# Nanobody edits against an Actinomycetes decarboxylase-domain protein

The target is an Orn/DAP/Arg decarboxylase 2 N-terminal domain-containing protein from Actinomycetes. Its site is a largely helical surface mixing nonpolar and charged side chains.

Target sequence: MTSAVDAAIDDPLPPSVPRNAGHSVPAAALRDRRTANWVRSHGISVTACDDRDLDLVRSNGIRSRQVIFRCPAAPATLRRADDLGVSRFVVTTGAQLTRLATCAGRNHYVYLDDDAPLMLGDPKVKVIGLHTRVDDQDWAGSAQKLVARSAVLLACGSMVRRIMLSGGPVELWLDVNCDRARQIVADVDAAVRAEAEYWHVPAPAVSMAALSTGN

Starting binder, a 122-residue nanobody: EVQLVESGGGLVQPGGSLRLSCAASGFTISTAIMGWFRQAPGQEREFVAWIIIRFDDTYYSDSAKGRFTISRDNAKNTVYLQMNSLKPEDTGVYFCAKKNPSARSQDGFISWGQGTQVTVSS

This is the structural model for those sequences.
Amino acid sequence: MTSAVDAAIDDPLPPSVPRNAGHSVPAAALRDRRTANWVRSHGISVTACDDRDLDLVRSNGIRSRQVIFRCPAAPATLRRADDLGVSRFVVTTGAQLTRLATCAGRNHYVYLDDDAPLMLGDPKVKVIGLHTRVDDQDWAGSAQKLVARSAVLLACGSMVRRIMLSGGPVELWLDVNCDRARQIVADVDAAVRAEAEYWHVPAPAVSMAALSTGN
Amino acid sequence: EVQLVESGGGLVQPGGSLRLSCAASGFTISTAIMGWFRQAPGQEREFVAWIIIRFDDTYYSDSAKGRFTISRDNAKNTVYLQMNSLKPEDTGVYFCAKKNPSARSQDGFISWGQGTQVTVSS
Repeated sequence: MTSAVDAAIDDPLPPSVPRNAGHSVPAAALRDRRTANWVRSHGISVTACDDRDLDLVRSNGIRSRQVIFRCPAAPATLRRADDLGVSRFVVTTGAQLTRLATCAGRNHYVYLDDDAPLMLGDPKVKVIGLHTRVDDQDWAGSAQKLVARSAVLLACGSMVRRIMLSGGPVELWLDVNCDRARQIVADVDAAVRAEAEYWHVPAPAVSMAALSTGN
Repeated sequence: EVQLVESGGGLVQPGGSLRLSCAASGFTISTAIMGWFRQAPGQEREFVAWIIIRFDDTYYSDSAKGRFTISRDNAKNTVYLQMNSLKPEDTGVYFCAKKNPSARSQDGFISWGQGTQVTVSS
């Protein structure tokens, strides 16, 4: 383990998970039986964003702790994800944060997306990370942006432990011999370490979230 | 050596607009994290806006979002706060801020300007 990408939040990846690949796959990838079996048996994270994705998660025996729910603009499926025991969310609006804060009975761990409001101090909603979708294949720049953003949040009393970069198709991240994926991970790791050193903040753990083809 | 000099404050009627400027010296803003805070009488200083200039990445308090815009001009080494639809509760002293990378700087974690008064009243 030589990179910040491999230094997961407090709970390092199991040895059987590819070390230089993405840490989550979209729920649509569970339609492929081999992928579904691998995700389930190795505890790979799954990104879900709607009711169809939650159906795929449930029907493939994916545990709720493996799920990261990307909240859609419409609020209706957020309640369902919470009822299923999902505790990790990507949030883009204050309304989504408010709805999570009012859900009974559990802590909700959130990644703040680019447009999410700064929200601090709610005891039921814990900001654990920052998220961005990588545009123009600027992986290193996207990571640096999130680290600089984490320095602002730390000054406001919120410790960011993770950054998540969404981009690339599933096959980019699942092929353990992919040189392109290795290069992206190396570039991101170097960028994260340098930016964290400059701001004197802890280097966050980095994860990659594959996107669905064409979506 | 870091100096932040605010200007552009004044008296304005509700619904009006003001543009604040913060002229920076002693450093180049192009890689800085710059912001605006405000303080009403008898209250603590509160966050208004941040800009991470290298990434053109902006953040606003709930009270500022939709009404205020932070921007910069790197050639003039200046940061701006455009304030629209001003309300009496926006009254206060507005401070320019620079986030320092370390608390060991002379100014601690944030370097402050002297402030400029904004008064919104009929």

Numbering is sequential along each chain and follows no antibody scheme. Every structure and effect described here comes from a computed prediction rather than a measurement.

Each mutant is made from, and compared with, the parent: the best design so far. Edits are always to the binder.

## 1. Mutant I33->R/F55->W

Q: Is predicted binding increased, decreased or unchanged by I33->R/F55->W?

A: Greatly decreased, so the parent stays. I33 in CDR1 rests against target V152 and W199, and F55 in CDR2 against target Q144 and K145. The mutant cannot be placed reliably on the target. A charge in a nonpolar patch or an oversized ring could be responsible, but the edits are not separated.

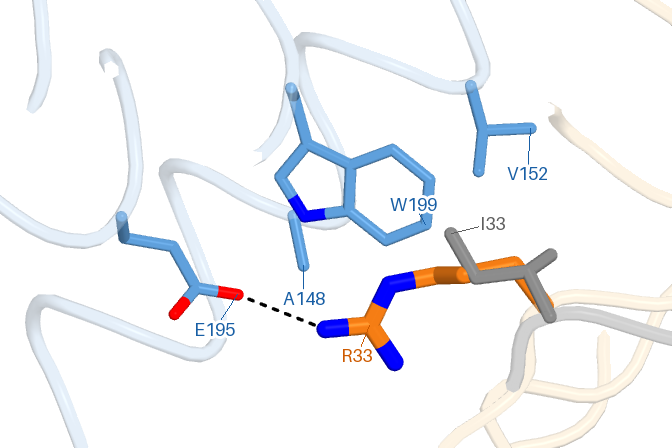
I33->R near target A148, V152, E195 and W199, with the old side chain gray, the new one orange and target residues blue. The close-ups each come from a single predicted structure, whose polar contacts are dashed; a bond that most other predictions lack is treated as absent in the text.

## 2. Mutant R54->Y

Q: True or false: the R54->Y mutant and the parent are predicted to bind about equally?

A: False; the mutant is predicted to bind far worse and is dropped. R54 in CDR2 forms a salt bridge with target E195. Neutral tyrosine cannot supply that charge pairing, which probably explains the loss, though the mutant's position is too uncertain to assign contacts.

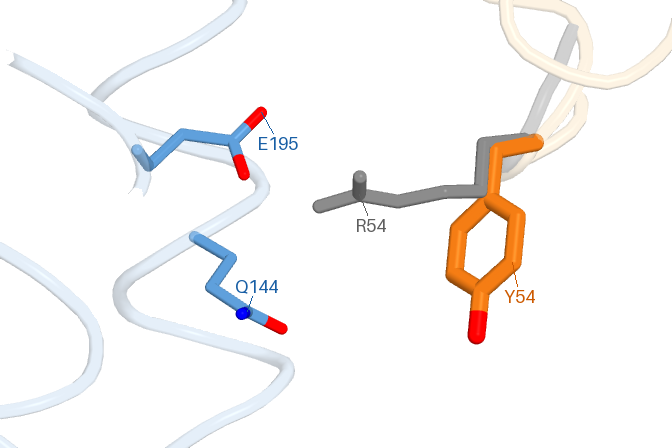
R54->Y, overlaid on the parent's pose, with target Q144 and E195.

## 3. Mutant R54->H/F55->E

Q: Is R54->H/F55->E modelled as affinity-enhancing, affinity-reducing or affinity-neutral?

A: Strongly affinity-reducing in the model, and neither edit is kept. No dependable binding arrangement emerges. Histidine, shorter and mostly uncharged, is unlikely to preserve the bridge to target E195, while glutamate replaces the ring lying against target Q144 and K145 with a negative charge. Either could hurt.

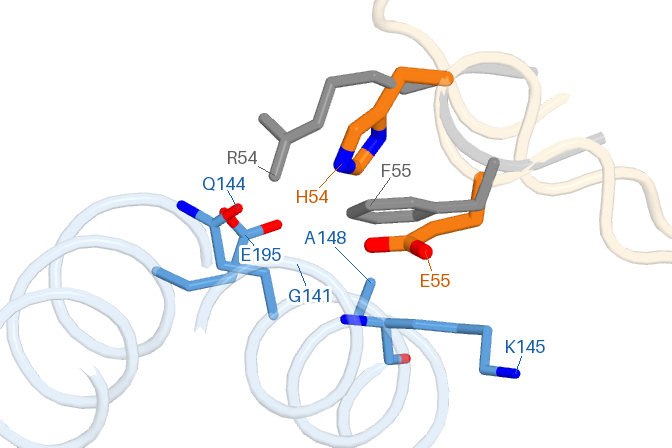
R54->H/F55->E, overlaid on the parent's pose, with target G141, Q144, K145, A148 and E195.

## 4. Mutant Y59->R

Q: Does Y59->R increase predicted binding, decrease it or leave it unchanged?

A: It greatly increases predicted binding, and this mutant becomes the parent. Y59 in CDR2 lies against target R149 and hydrogen-bonds to it. R59 contacts target D114 and R149, and hydrogen-bonds to the backbone of target loop residues D113, D114 and A116. Arginine's long reach and hydrogen-bond donors suit exposed carbonyls, apparently outweighing the nearby positive charge of target R149.

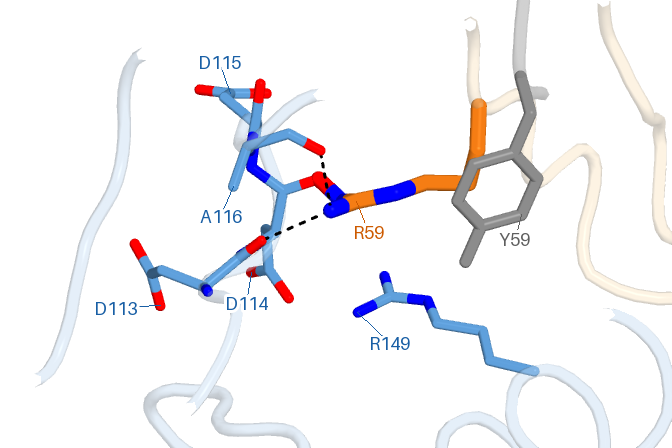
Y59->R with target D113, D114, D115, A116 and R149.

## 5. Mutant S105->R

Q: The S105->R mutant is expected to bind about as well as the parent. True or false?

A: True; predicted binding is about equal, and S105 stays. Neither side chain keeps a consistent contact with the target from this CDR3 position, so the added charge presumably has no partner.

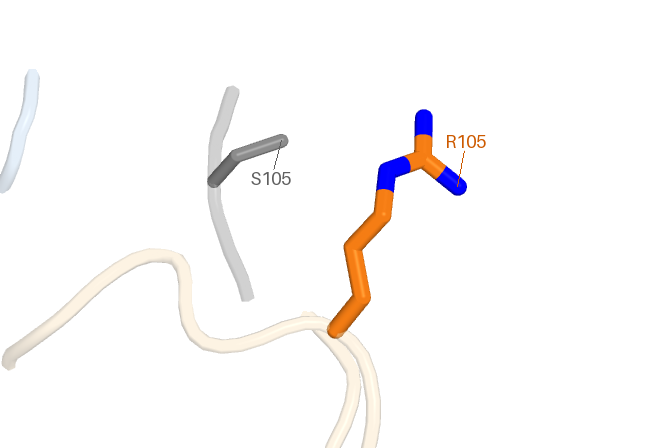
S105->R, with the parent overlaid on the mutant's pose and no target residue close enough to draw.

## 6. Mutant R104->G

Q: Which prediction fits R104->G: affinity-enhancing, affinity-reducing or affinity-neutral?

A: Affinity-neutral is the prediction, and the parent stands. R104 in CDR3 only grazes target H200, and glycine makes no lasting contact. This arginine seems to contribute little to the interface.

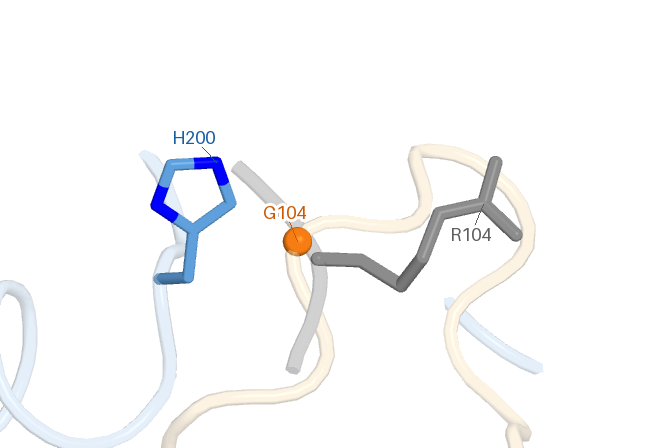
R104->G with target H200.

## 7. Mutant K99->V/F109->M

Q: With K99->V/F109->M, is computed binding increased, decreased or unchanged?

A: Increased, and both CDR3 edits carry forward. In the parent, K99 lies against target A151 and W199; V99 keeps the W199 contact. F109 has no persistent partner, whereas M109 reaches target L154 and A155. Removing a charge from nonpolar surroundings and adding flexible hydrophobic packing may both help, though their shares are unknown.

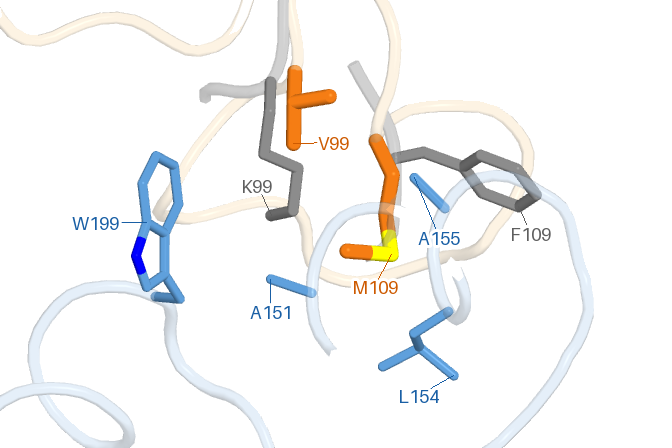
K99->V/F109->M with target A151, L154, A155 and W199.

## 8. Mutant R54->A/D57->N

Q: True or false: R54->A/D57->N leaves predicted binding about equal to the parent's?

A: False; predicted binding is far worse, and the edits are discarded. In the parent's CDR2, R54 pairs with target E195, while D57 forms a salt bridge with target R149 and touches target K145. The mutant loses both charges and has no trustworthy placement. Mutant 2 suggests that losing R54 could suffice, so the cost of D57->N remains unknown.

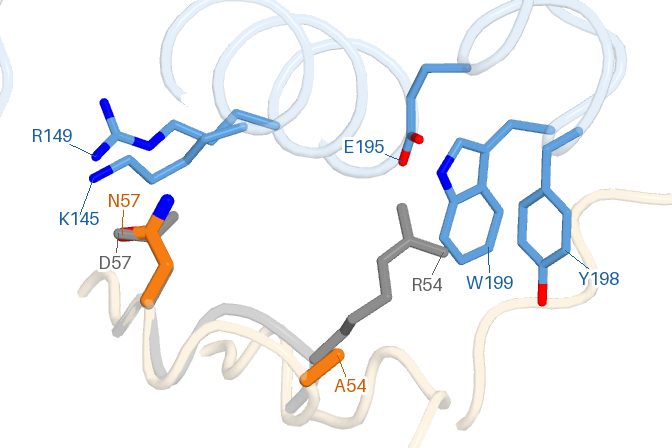
R54->A/D57->N, overlaid on the parent's pose, with target K145, R149, E195, Y198 and W199.

## 9. Mutant S102->R/M109->L

Q: Is S102->R/M109->L expected to enhance affinity, reduce it or be neutral?

A: It is predicted to be neutral, so the parent remains. In CDR3, R102 settles against target H200, which S102 only brushes. L109 keeps target A155 but loses L154, and binder D57 no longer touches target K145. These small changes may cancel, or each may matter little.

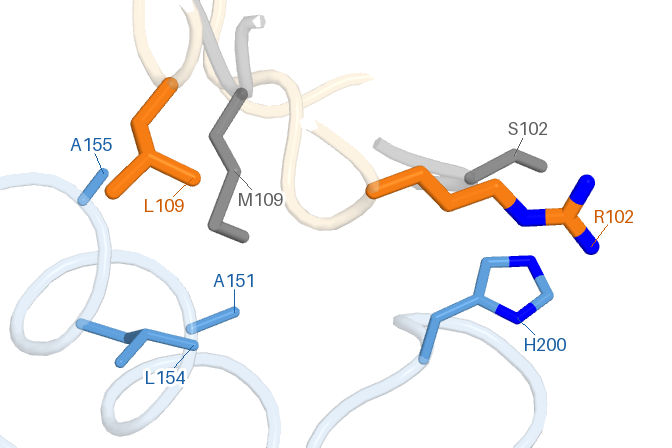
S102->R/M109->L with target A151, L154, A155 and H200.

## 10. Mutant I33->V/V99->I

Q: Classify predicted binding after I33->V/V99->I: increased, decreased or unchanged?

A: Increased, making this the new parent. The smaller V33 retains target V152 and W199, while the larger I99 trades target W199 for V152 and C156. Elsewhere, binder W50 gains contact with target R149, binder R59 meets target L118, and binder Y60 forms a backbone-to-backbone hydrogen bond with that leucine. Binder D57 and M109 lose target K145 and L154, respectively. The pair may let the nanobody sit more snugly, but neither edit can be credited alone.

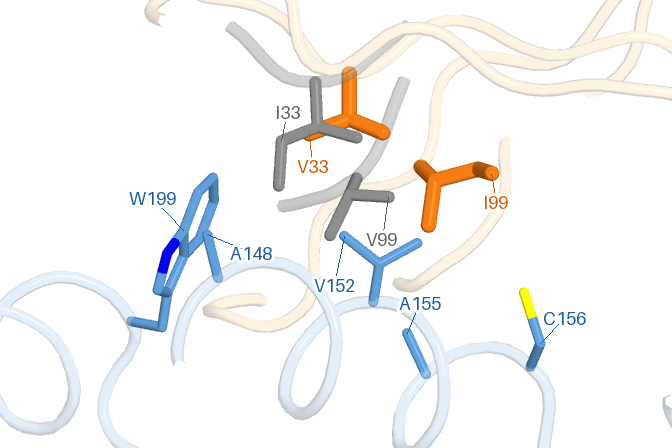
I33->V/V99->I with target A148, V152, A155, C156 and W199.

## 11. Mutant I52->V

Q: The I52->V mutant and the parent bind about equally in the model. True or false?

A: True, about equally as modelled; I52 is retained. This CDR2 isoleucine sits against target A148, R149 and V152, whereas valine only skims A148 and V152. Binder W50 exchanges target R149 for C156, and binder R59 loses its hydrogen bonds to target D113 and A116. The contacts do not explain why these losses cost so little.

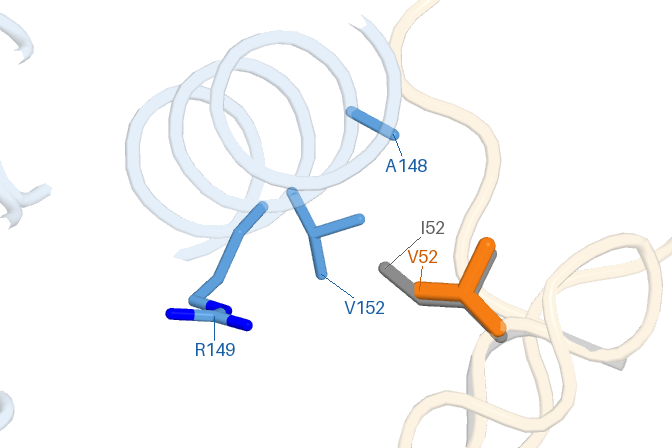
I52->V with target A148, R149 and V152.

## 12. Mutant I99->L/P101->A

Q: Categorise the prediction for I99->L/P101->A: affinity-enhancing, affinity-reducing or affinity-neutral?

A: Affinity-reducing, as computed, so the parent stays. I99 contacts target V152 and C156; L99 contacts target A151, V152 and W199. P101 in CDR3 covers target A151, V152, A155 and W199, while A101 meets target Y198 and W199 and makes a backbone hydrogen bond to target H200.

Binder V33 and I52 lose target V152, and binder W50 loses target R149, although binder F37, D57 and I110 gain target C156, K145 and A155, respectively. Altered branching or the loss of proline's rigidity may loosen the fit around target V152.

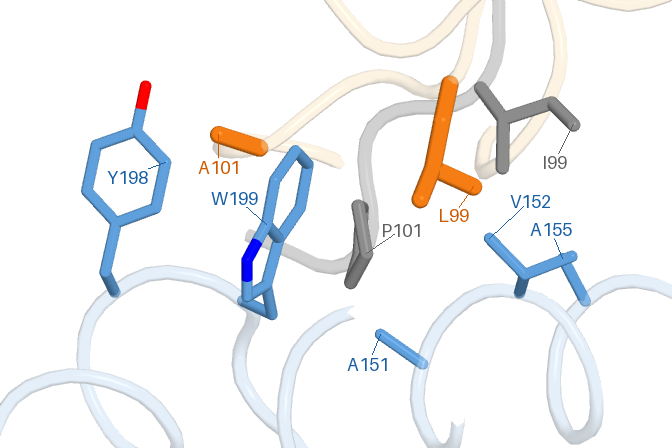
I99->L/P101->A, with the parent overlaid on the mutant's pose, near target A151, V152, A155, Y198 and W199.

## 13. Mutant W50->P/I52->L

Q: Is modelled binding increased, decreased or unchanged by W50->P/I52->L?

A: Sharply decreased, and the mutant is set aside. W50 in CDR2 spans target L118, R149, V152 and L153; proline keeps only L118. L52 holds target A148 and R149 but loses V152. Binder V33, F55 and K65 lose target V152, E195 and P117, respectively. Binder F37 and F47 pick up target C156, and F47 also target V152. Removing the broad ring plausibly leaves a gap, and proline may distort the backbone, but the leucine could contribute too.

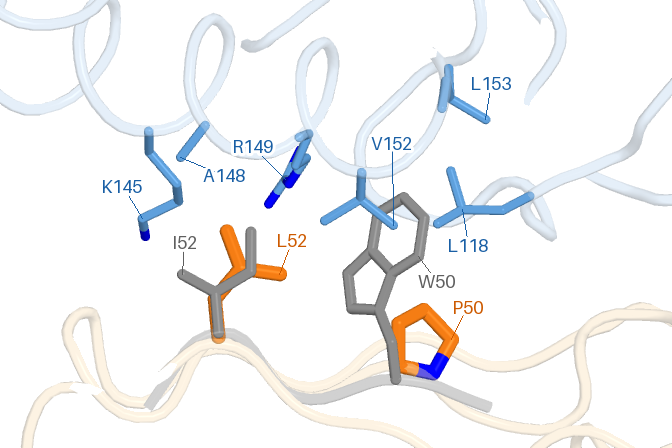
W50->P/I52->L with target L118, K145, A148, R149, V152 and L153.

## 14. Mutant R54->Y/R59->Y

Q: True or false: the R54->Y/R59->Y mutant roughly matches the parent in predicted binding?

A: False; it is predicted to bind far worse, and both arginines stay. R54 pairs with target E195 and leans on target Y198, while Y54 finds no stable contact. Y59 lies against target L118 and R149, without R59's hydrogen bonds to the loop. Binder I99 also loses target C156, and binder S102 its hydrogen bond to target W199. Mutants 2 and 4 suggest that both edits contribute.

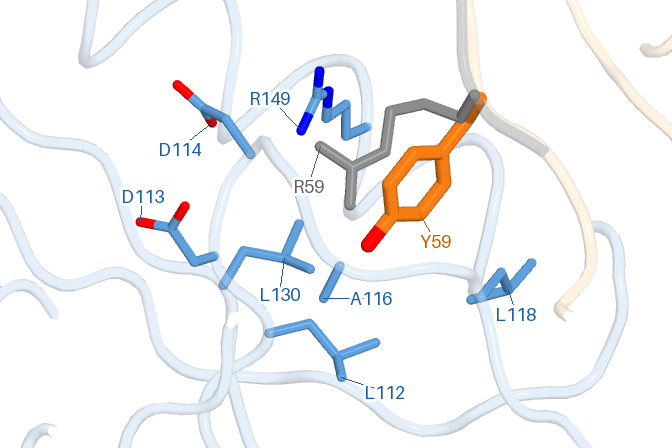
R59->Y with target L112, D113, D114, A116, L118, L130 and R149.

## 15. Mutant F55->Y/S102->K

Q: Is F55->Y/S102->K computed to be affinity-enhancing, affinity-reducing or affinity-neutral?

A: Affinity-neutral in the prediction, and it is not carried forward. Y55 preserves the ring's contacts with target Q144, K145, A148 and E195, adding a hydrogen bond to E195. K102 trades serine's bond to the target W199 backbone for packing against target Y198, W199 and H200 and a backbone hydrogen bond to H200. Binder D57 gains packing against target R149. The new polar contacts may merely replace bonds to water.

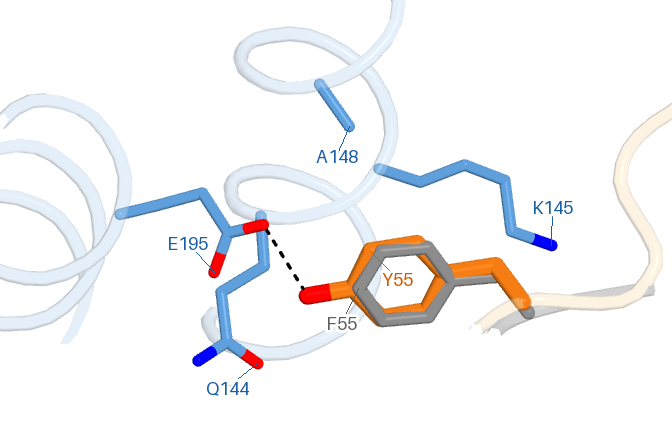
F55->Y with target Q144, K145, A148 and E195.

## 16. Mutant R54->W/P101->F

Q: Does predicted binding increase, decrease or stay unchanged with R54->W/P101->F?

A: Predicted binding decreases greatly, so the parent is kept. W54 rests on target W199, giving up E195 and Y198. F101 touches the same target residues as proline, yet binder I99 loses target V152 and C156, and binder F55 loses target E195. The missing salt bridge is a likely cause; crowding by phenylalanine is possible but not isolated.

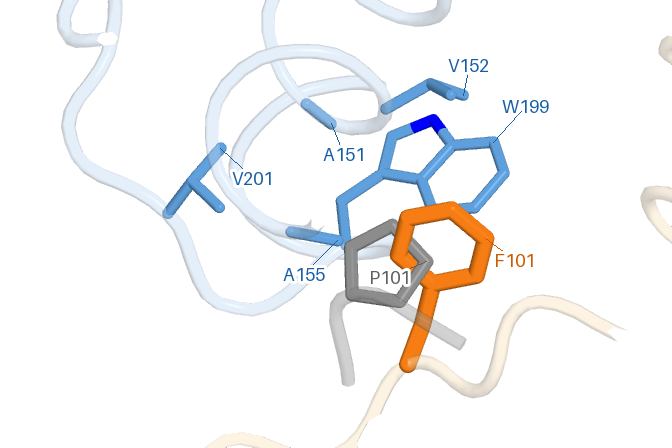
P101->F with target A151, V152, A155, W199 and V201.

## The best design and what the target favors

Mutant 10 is the best overall and is predicted to bind far better than the start, from which it differs by I33->V/Y59->R/K99->I/F109->M.

Final sequence: EVQLVESGGGLVQPGGSLRLSCAASGFTISTAVMGWFRQAPGQEREFVAWIIIRFDDTRYSDSAKGRFTISRDNAKNTVYLQMNSLKPEDTGVYFCAKINPSARSQDGMISWGQGTQVTVSS

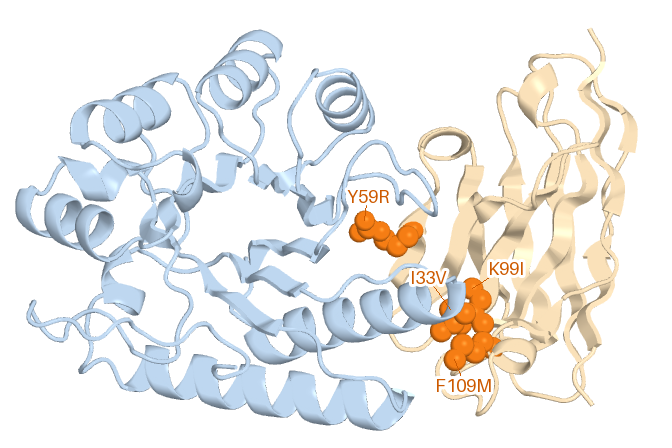
The final complex, with the target pale blue, the binder pale orange and side chains that differ from the start as orange spheres.

The predictions favor arginine at binder position 54, paired with target E195, and at 59, bonded to the backbone of target D113, D114 and A116. Binder D57 pairs with target R149, while framework residues F47, Y60, D62 and K65 meet the target loop from D115 to L118, though their individual value is untested.

They also favor close nonpolar packing around target V152, A155 and W199. On the binder, that means tryptophan at 50, branched aliphatic side chains at 33, 52 and 99, and proline at 101, with methionine or leucine at 109. Phenylalanine or tyrosine at 55 suits the surface around target Q144 and K145. Most of these preferences rest on paired edits, so they are less certain than those for the arginines.

The edits tried at binder positions 102, 104 and 105 bring no evident gain. The predictions argue against replacing R54 or R59 and, more tentatively, against putting charge into the nonpolar patch or disturbing the packing around W50 and P101.